User: The target is the P27 family phage terminase small subunit from Bradyrhizobium quebecense.

Target sequence: MTEHPVGNPPDHLSAETRVWWKQIAEHFDFEAYQRRVLQACAEAWDRKEQARLALVQYGLTYEDAKGMVRARPEIMIERDSRTAYLRAMRELDLEKAPPPNLRKTWEGEQPWEGQDT

Starting minibinder: SFYEILYNEFREDLRDFLYQLEQMLENGMDPESVREYAKESVETFEDFDPAKDLIDEFLEAVEELLEEFQ

Backbone model:
């Protein structure tokens, strides 16, 4: 059984988020306990995206058993997950790093590498 | 600063949310239910003092939106 070193992302993350994880792990020297925070960060981003995609597919509302139109729970899941992502990014001192959906930026200009450079 | 980043992210979040509230109304959600949902959804951010003006502006925009849906 292989432990999950910081450079090896959990398998349940989306493909984009696993690429992002590897890029973060290559550019930052995390302690093992910080891996738990990085995992929470990555999971929050994936939850945010899953909620967003569900809202694209199913819309913002549903009818309950009584026929009343209600807001889908994915609305708050998306917002809460985005907040959790930002807090984890701050805890890891990664506020300047691009989110997982900006892979091209990571491959070209790295925020920490290219602030003034 | 981190506060400046949070402020800008929150502003964009509220703009997106206002659009979502409009879509909820178009889907037939009751305007009073939308008003209460909007208020509850921003209550947890009232502790963030720099965002208070954004919350006030957002709630004002919600009332304007609700007036359009008779």
């Amino acid at each position: 059984m292989t432990e999950h070193p910081v450079g090896n992302p959990p398998d349940h993350l989306s493909a984009e988020t696993r690429v992002w994880w590897k890029q973060i792990a290559e550019h930052f020297d995390f302690e093992a306990y910080q891996r738990r925070v990085l995992q929470a960060c990555a999971e929050a981003w994936d939850r945010k995206e899953q909620a967003r995609l569900a809202l694209v597919q199913y819309g913002l509302t549903y009818e309950d058993a009584k026929g009343m139109v209600r807001a889908r729970p994915e609305i708050m899941i998306e917002r809460d997950s985005r907040t959790a992502y930002l807090r984890a990014m701050r805890e890891l001192d990664l506020e300047k790093a691009p989110p997982p959906n900006l892979r091209k930026t990571w491959e070209g200009e790295q925020p920490w590498e290219g602030q003034d450079t | 600063s981190f506060y400046e980043i949070l402020y800008n992210e929150f502003r964009e979040d509220l703009r997106d949310f206002l659009y979502q509230l409009e879509q909820m109304l178009e889907n037939g959600m009751d305007p009073e239910s939308v008003r209460e949902y909007a208020k509850e959804s921003v209550e947890t951010f009232e502790d963030f003092d720099p965002a208070k003006d954004l919350i006030d502006e957002f709630l004002e925009a919600v009332e304007e939106l609700l007036e359009e849906f008779q």

Advisor: Every structure and binding outcome here is predicted from modeled complexes, and none is measured.

User: For the first round, tell me what I5F does to affinity for the target.

Advisor: It raises the predicted affinity. Ile5, in the binder's first helix, only grazes target Glu95, whereas Phe5 rests against target Met89 and Asn101. The larger ring probably reaches surface that isoleucine cannot. Binder Glu9 also gains a salt bridge to target Arg103. This variant becomes the template, the design that further substitutions build on.

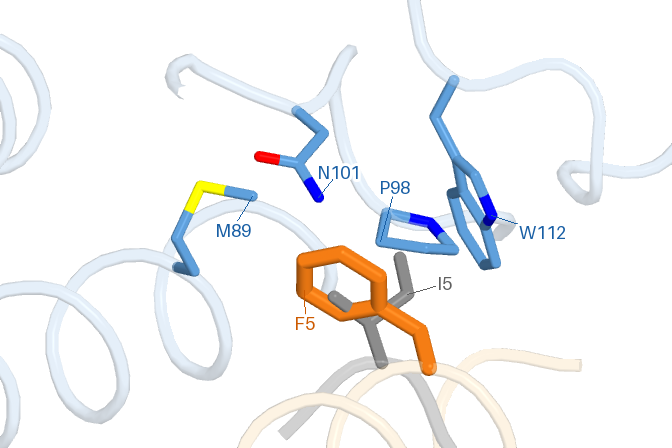
I5F near target Met89 and Asn101, with the old binder laid onto the new pose, the old side chain gray, the new one orange and target residues blue. Only one of the repeated predictions is pictured each time, with dashes for its possible hydrogen bonds; the text goes by what most predictions agree on, which may be fewer bonds.

User: Suppose F5K+F45Y were introduced. What would happen to binding?

Advisor: It is predicted to weaken. Binder Lys5 gives up the ring's contacts with target Met89 and Asn101. In the binder's second helix, Phe45 lies against target Thr83, but Tyr45 only brushes it, and the pose shifts. Both substitutions add polarity where nonpolar packing may be preferred, so either could be responsible. The template stays.

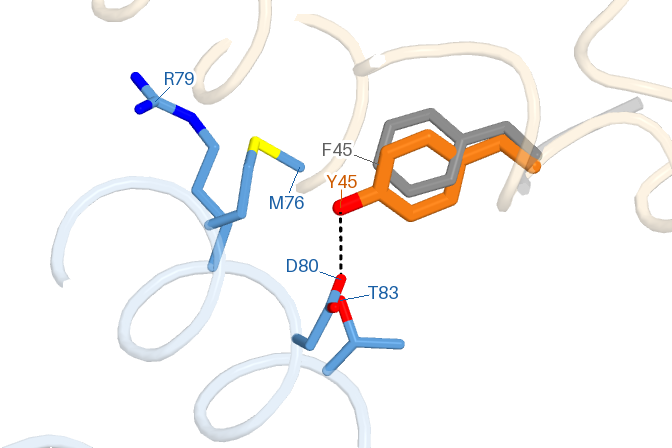
F45Y near target Arg79, Asp80 and Thr83, with the old binder laid onto the new pose.

User: Does S33E reduce binding to the target?

Advisor: Yes, it reduces predicted binding and is dropped. Ser33, in the binder's second helix, has no steady partner, while Glu33 forms a salt bridge with target Arg70. Elsewhere, binder Leu6 loses target Leu86 and binder Glu9 loses target Arg103. A new charge pair need not improve the interface as a whole.

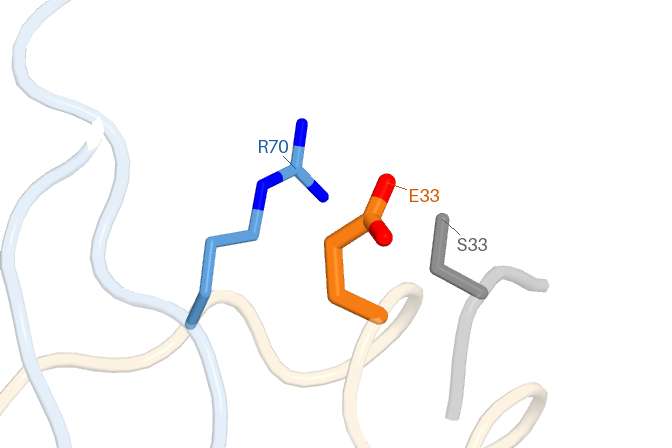
S33E beside target Arg70.

User: Does S1Y+M29I leave binding intact?

Advisor: No, predicted binding is severely impaired, and the pair is discarded. Binder Ser1 has no stable contact, while Met29, in a binder loop, lies across target Val69, Arg70 and Ala71. The variant cannot be placed reliably on the target, so its contacts are unknown. Branched isoleucine may fit less well than flexible methionine, but Tyr1 could also be at fault.

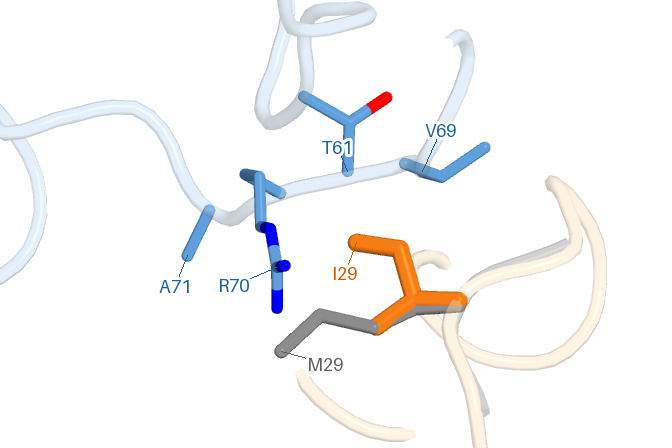
M29I near target Val69, Arg70 and Ala71, with the variant laid onto the earlier pose.

User: How's binding affected by F17M+D47E?

Advisor: Negatively, in the prediction. Phe17, in the binder's first helix, leans on target Arg79. Met17 does not, and binder Asp13 also loses its bonds to that arginine. On the binder's second helix, Glu47 forms salt bridges to target Arg87 and Arg90 that Asp47 lacks in this template. The losses around Arg79 may outweigh that gain, or glutamate may itself be unhelpful. Neither is kept.

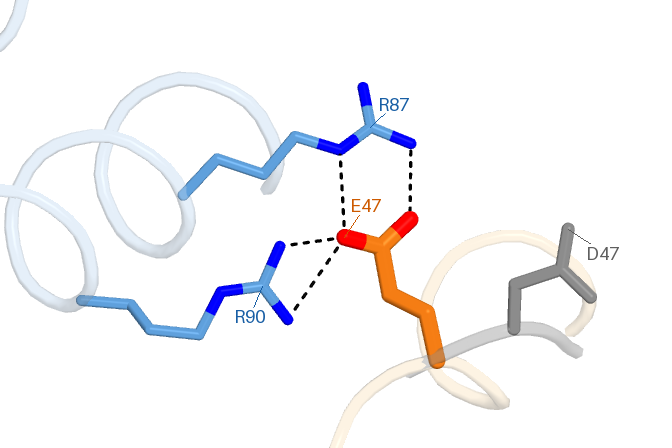
D47E beside target Arg87 and Arg90.

User: Tell me what F5Y+F10R does to affinity.

Advisor: It leaves predicted affinity about the same, so the template stands. Binder Tyr5 keeps an aromatic ring but meets target Leu86 instead of Met89 and Asn101. Further along that binder helix, Phe10 has no steady contact and Arg10 only skims target Thr83. Binder Glu9 loses its bridge to target Arg103, which suggests that pairing is dispensable.

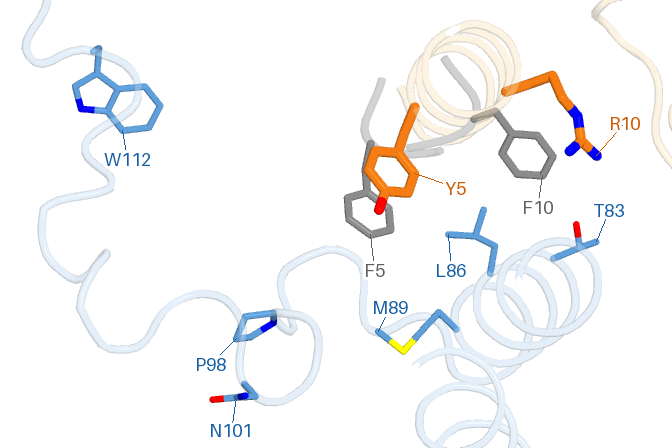
F5Y+F10R near target Thr83, Leu86, Met89 and Asn101.

User: Suppose E9I+Q23K went into the binder. What would happen?

Advisor: Binding would be expected to weaken, so the template is retained. Both sit in the binder's first helix. Glu9 touches target Leu86, hydrogen-bonds to target Asn101 and pairs with target Arg103, and nonpolar Ile9 does none of this. Binder Lys23 meets target Leu60 just as Gln23 does. The combined losses at position 9 are the likelier cause, though not an isolated one.

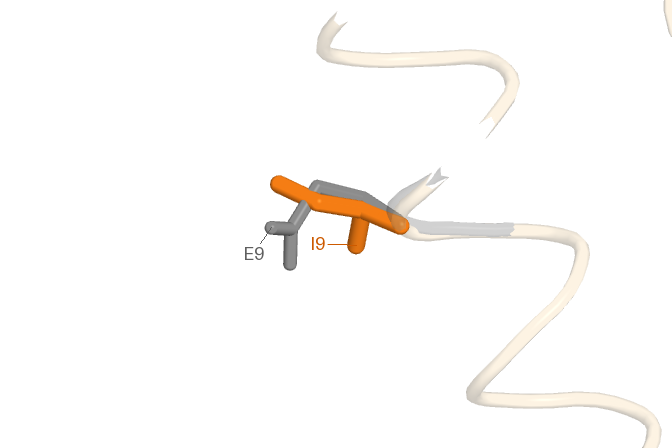
E9I with the old binder laid onto the new pose and no target residue close enough to draw.

User: Does F5Y+Y37F reduce binding?

Advisor: No, predicted binding roughly holds. Phe37, in the binder's second helix, covers target Ala71, Ile75 and Met76 as Tyr37 does, suggesting that this nonpolar patch needs the ring more than the hydroxyl. Binder Tyr5 now only grazes target Tyr85, and the contacts do not explain why that costs so little. The template is unchanged.

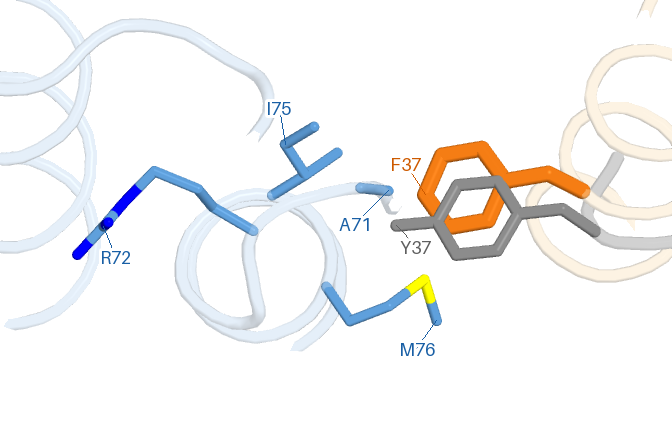
Y37F near target Ala71, Ile75 and Met76.

User: Does E40S+S41T leave binding intact?

Advisor: Yes, and it is predicted to improve it. Both lie in the binder's second helix, where position 40 has no steady contact before or after. Binder Thr41 keeps serine's contact with target Met76 and adds target Arg79, plausibly through its extra methyl group. Binder Gln20 also gains a hydrogen bond to target Glu78. The credit cannot be divided, and both substitutions enter the template.

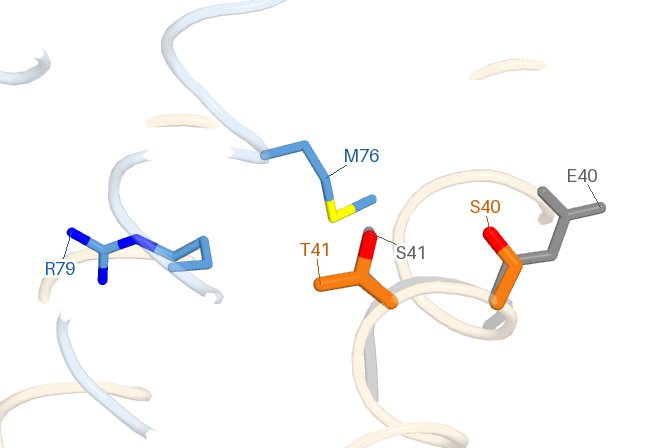
E40S+S41T with target Met76 and Arg79.

User: How's binding affected by E22R+M24L?

Advisor: Positively, according to the prediction. In the binder's first helix, Met24 touches target Thr61 and Ile75, while Leu24 nestles among target Leu60, Ala71 and Ile75. Compact leucine may suit this hydrophobic patch better. Binder position 22 has no lasting contact either way, although its charge reversal could contribute. Both are carried forward.

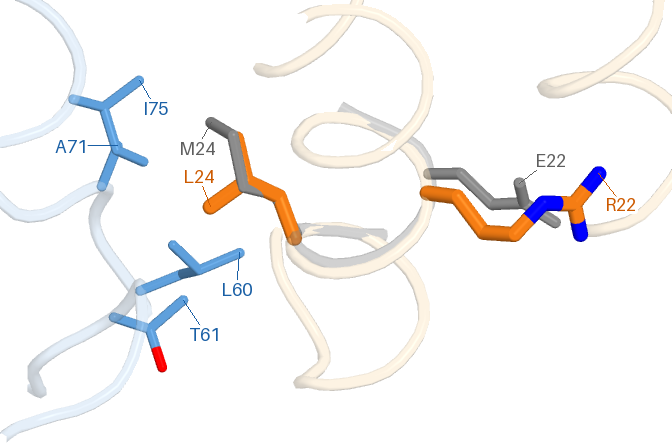
E22R+M24L with target Leu60, Thr61, Ala71 and Ile75.

User: Tell me what F2M+F48A does to affinity.

Advisor: It lowers predicted affinity sharply. Phe2, opening the binder's first helix, contacts target Met89, Arg90, Asp93 and Leu94, of which Met2 retains only Leu94. Phe48, in the binder's second helix, lies against target Thr83, Leu86, Arg87 and Arg90, and little Ala48 holds none of them. Both rings probably bury this stretch of the target, including the nonpolar stems of its arginines. The template keeps them.

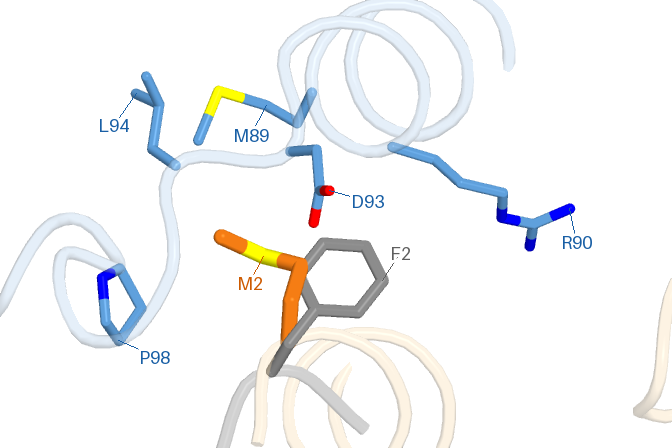
F2M near target Met89, Arg90, Asp93 and Leu94.

User: Suppose F5L+E12M were introduced. What would binding do?

Advisor: It would be expected to weaken greatly. In the binder's first helix, Phe5 now rests on target Met89 and Pro99, while Leu5 finds no stable partner. Binder Glu12 only brushes target Arg82 and Arg103, and Met12 loses even that. Hydrophobicity alone seems insufficient at position 5, though removing a negative charge near arginines may also hurt. Neither is adopted.

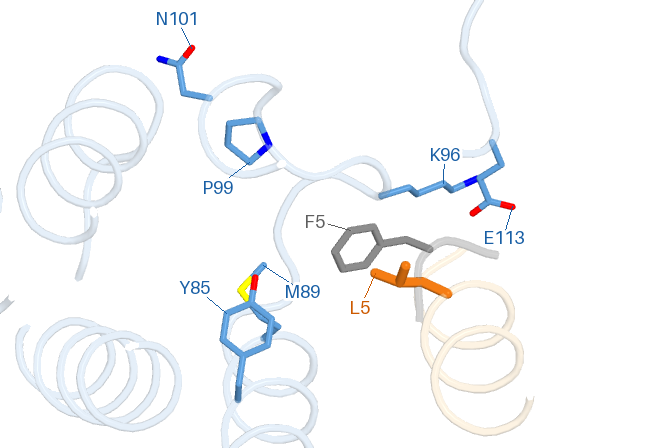
F5L near target Tyr85, Met89 and Pro99.

User: Does L6H+D47H reduce binding?

Advisor: Yes, the predicted loss is large. Leu6, in the binder's first helix, contacts target Leu86 and Arg90, and His6 keeps only the arginine. In the current template, binder Asp47 forms salt bridges with target Arg87 and Arg90 and a backbone hydrogen bond with the latter. His47 loses these, and the pose moves. Polar, mostly neutral histidine probably replaces neither a greasy side chain nor an acid well. The template stays.

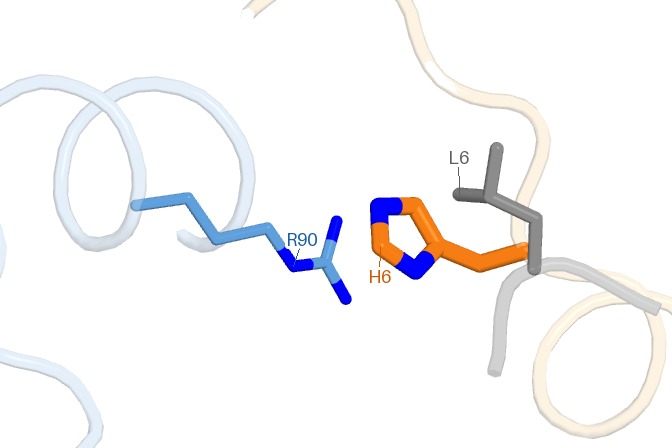
L6H beside target Arg90, with the old binder laid onto the new pose.

User: Does Q20W+F48L leave binding intact?

Advisor: No, it badly impairs predicted binding. Gln20, in the binder's first helix, hydrogen-bonds to target Glu78 and Arg79. Bulky Trp20 forfeits those bonds, while keeping target Leu60 and reaching Leu55. Binder Leu48 holds most of phenylalanine's partners but loses target Thr83. Lost polar bonds and thinner packing could each contribute, and neither substitution is kept.

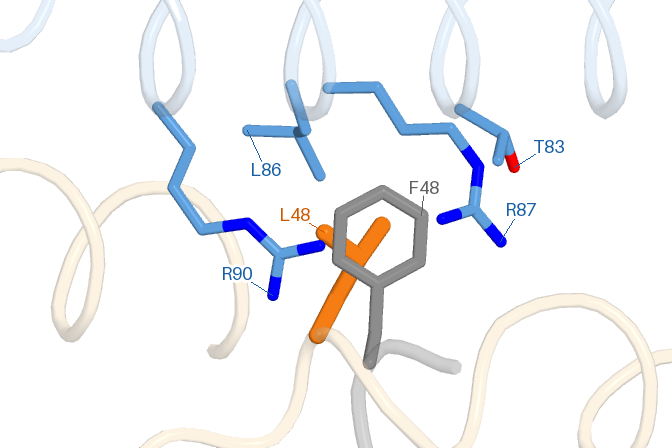
F48L near target Thr83, Leu86, Arg87 and Arg90.

User: How's binding affected by N27Q?

Advisor: It isn't, really, as predicted here. At the end of the binder's first helix, Asn27 and Gln27 both touch and hydrogen-bond to target Thr61, so the longer amide appears to do the same job. Binder Gln20 slips off target Leu60 without evident cost. The template keeps Asn27.

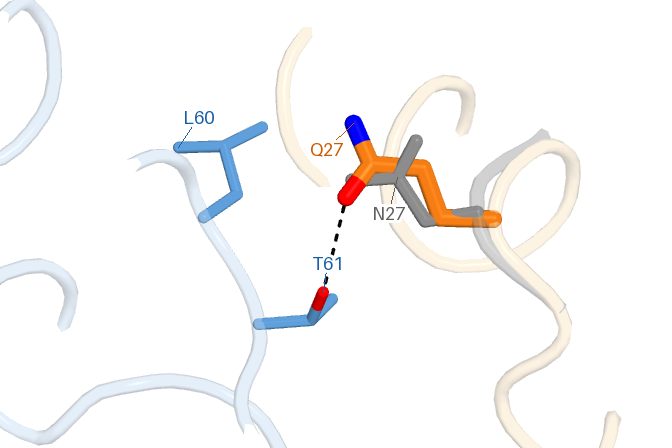
N27Q beside target Leu60 and Thr61.

User: Tell me what E12K+Y37K does to affinity.

Advisor: It lowers predicted affinity drastically, and the pair is dropped. No reliable arrangement of the complex emerges, so only the old contacts offer clues. Binder Lys37 puts a charge where a ring covers target Ala71, Ile75 and Met76, and binder Lys12 puts a positive charge near target Arg82 and Arg103. Lost burial and repulsion are both plausible.

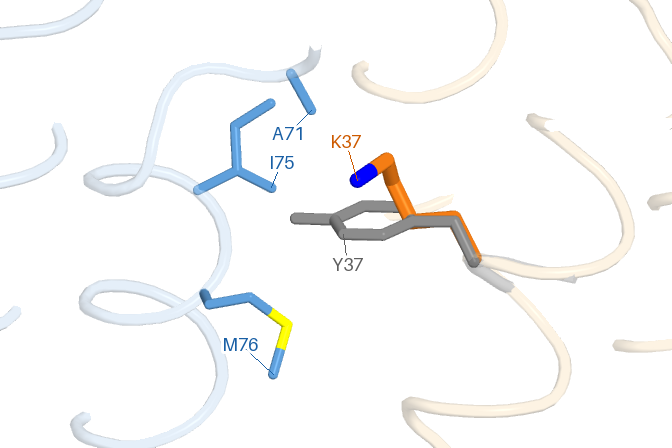
Y37K near target Ala71, Ile75 and Met76, with the variant laid onto the earlier pose.

User: Suppose N27Q+D47E were introduced. What would happen to binding?

Advisor: It is predicted to weaken, so the template stands. Binder Gln27 keeps target Thr61. Binder Glu47 keeps the salt bridges to target Arg87 and Arg90 but loses the backbone hydrogen bond to Arg90, and binder Phe5 parts from target Met89. Since N27Q alone changes little, D47E is the likelier cause, perhaps because its extra length disturbs the surrounding fit.

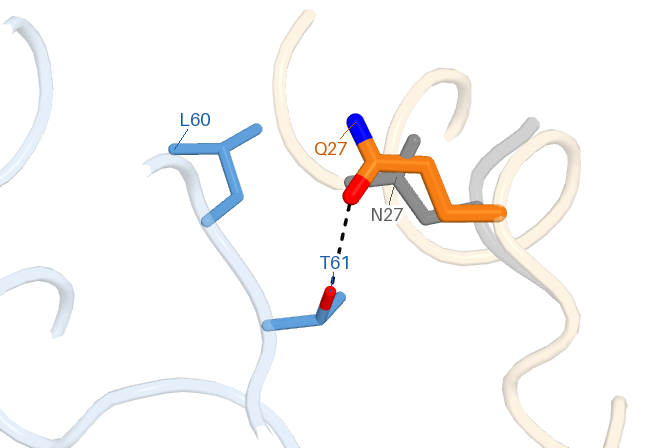
N27Q, from N27Q+D47E, beside target Leu60 and Thr61.

User: Does Q23E+F48P reduce binding?

Advisor: Yes, predicted binding falls steeply. Binder Glu23 still meets target Leu60, but binder Pro48 loses the ring's whole footprint on target Thr83, Leu86, Arg87 and Arg90. Proline also lacks the backbone NH that helices use for hydrogen bonding, so it may distort the binder's second helix. Neither is carried forward.

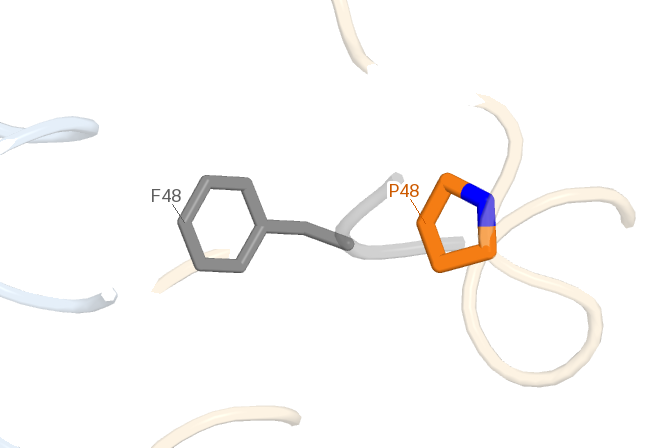
F48P with the old binder laid onto the new pose and no target residue near enough to draw.

User: Does F48P alone leave binding intact?

Advisor: No, it severely impairs predicted binding and is rejected. Binder Pro48 retains only target Arg90. Binder Phe2 also loses target Leu94, and binder Asn27 its hydrogen bond to target Thr61. This substitution is therefore enough for a large loss without Q23E, though the round cannot separate the missing ring from backbone strain.

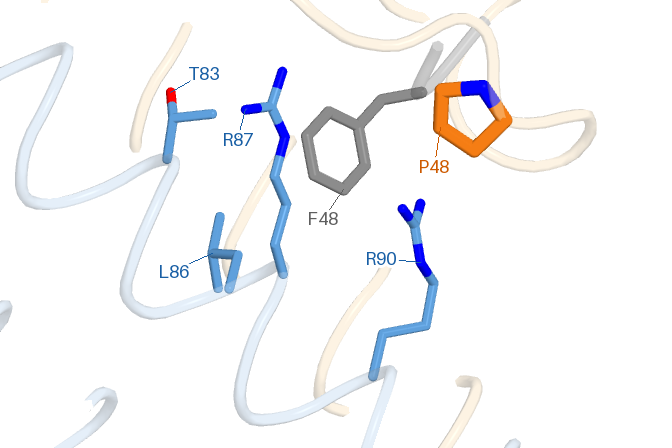
F48P near target Thr83, Leu86, Arg87 and Arg90.

User: Which design comes out best, and what does this target want from a binder?

Advisor: The best carries I5F+E22R+M24L+E40S+S41T. It is predicted to bind far better than the starting design, with a confidently modeled interface.

Final sequence: SFYEFLYNEFREDLRDFLYQLRQLLENGMDPESVREYAKSTVETFEDFDPAKDLIDEFLEAVEELLEEFQ

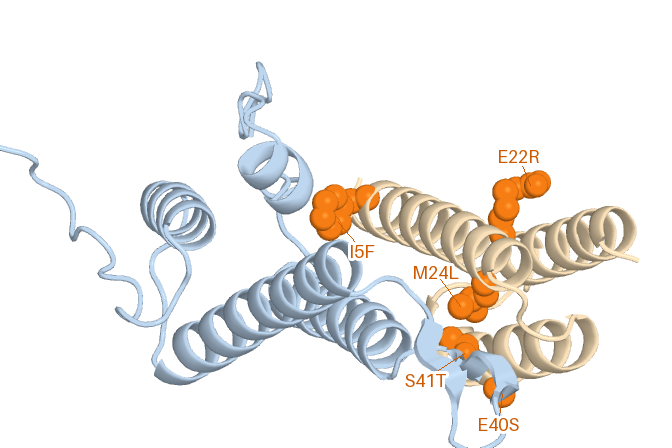
The whole final complex, with the target pale blue, the binder pale orange and side chains that differ from the start as orange spheres.

The predictions favor large nonpolar side chains against the target stretch from Thr83 to Pro99, supplied by binder Phe2, Phe5, Leu6 and Phe48. Single substitutions support phenylalanine at 5 and 48, and tyrosine appears tolerated at 5. Another patch, around target Leu60, Ala71, Ile75 and Met76, is covered by binder Leu24, Met29, Thr41 and a ring at 37, either tyrosine or phenylalanine.

They also favor acids facing the target's arginines: binder Glu9, Asp13 and Asp16 pair with target Arg103, Arg79 and Arg82 respectively, and the short binder Asp47 with target Arg87 and Arg90. Amides supply hydrogen bonds, from binder Gln20 to target Glu78 and Arg79, and from binder Asn27 or Gln27 to target Thr61.

The predictions disfavor proline at binder position 48 and glutamate at 33, and probably at 47, despite the salt bridges those glutamates form. With less certainty, because the evidence comes from paired substitutions, they also argue against removing the interface rings, putting polar or charged groups on the nonpolar patches, and trading binder Glu9 or Gln20 for hydrophobic bulk.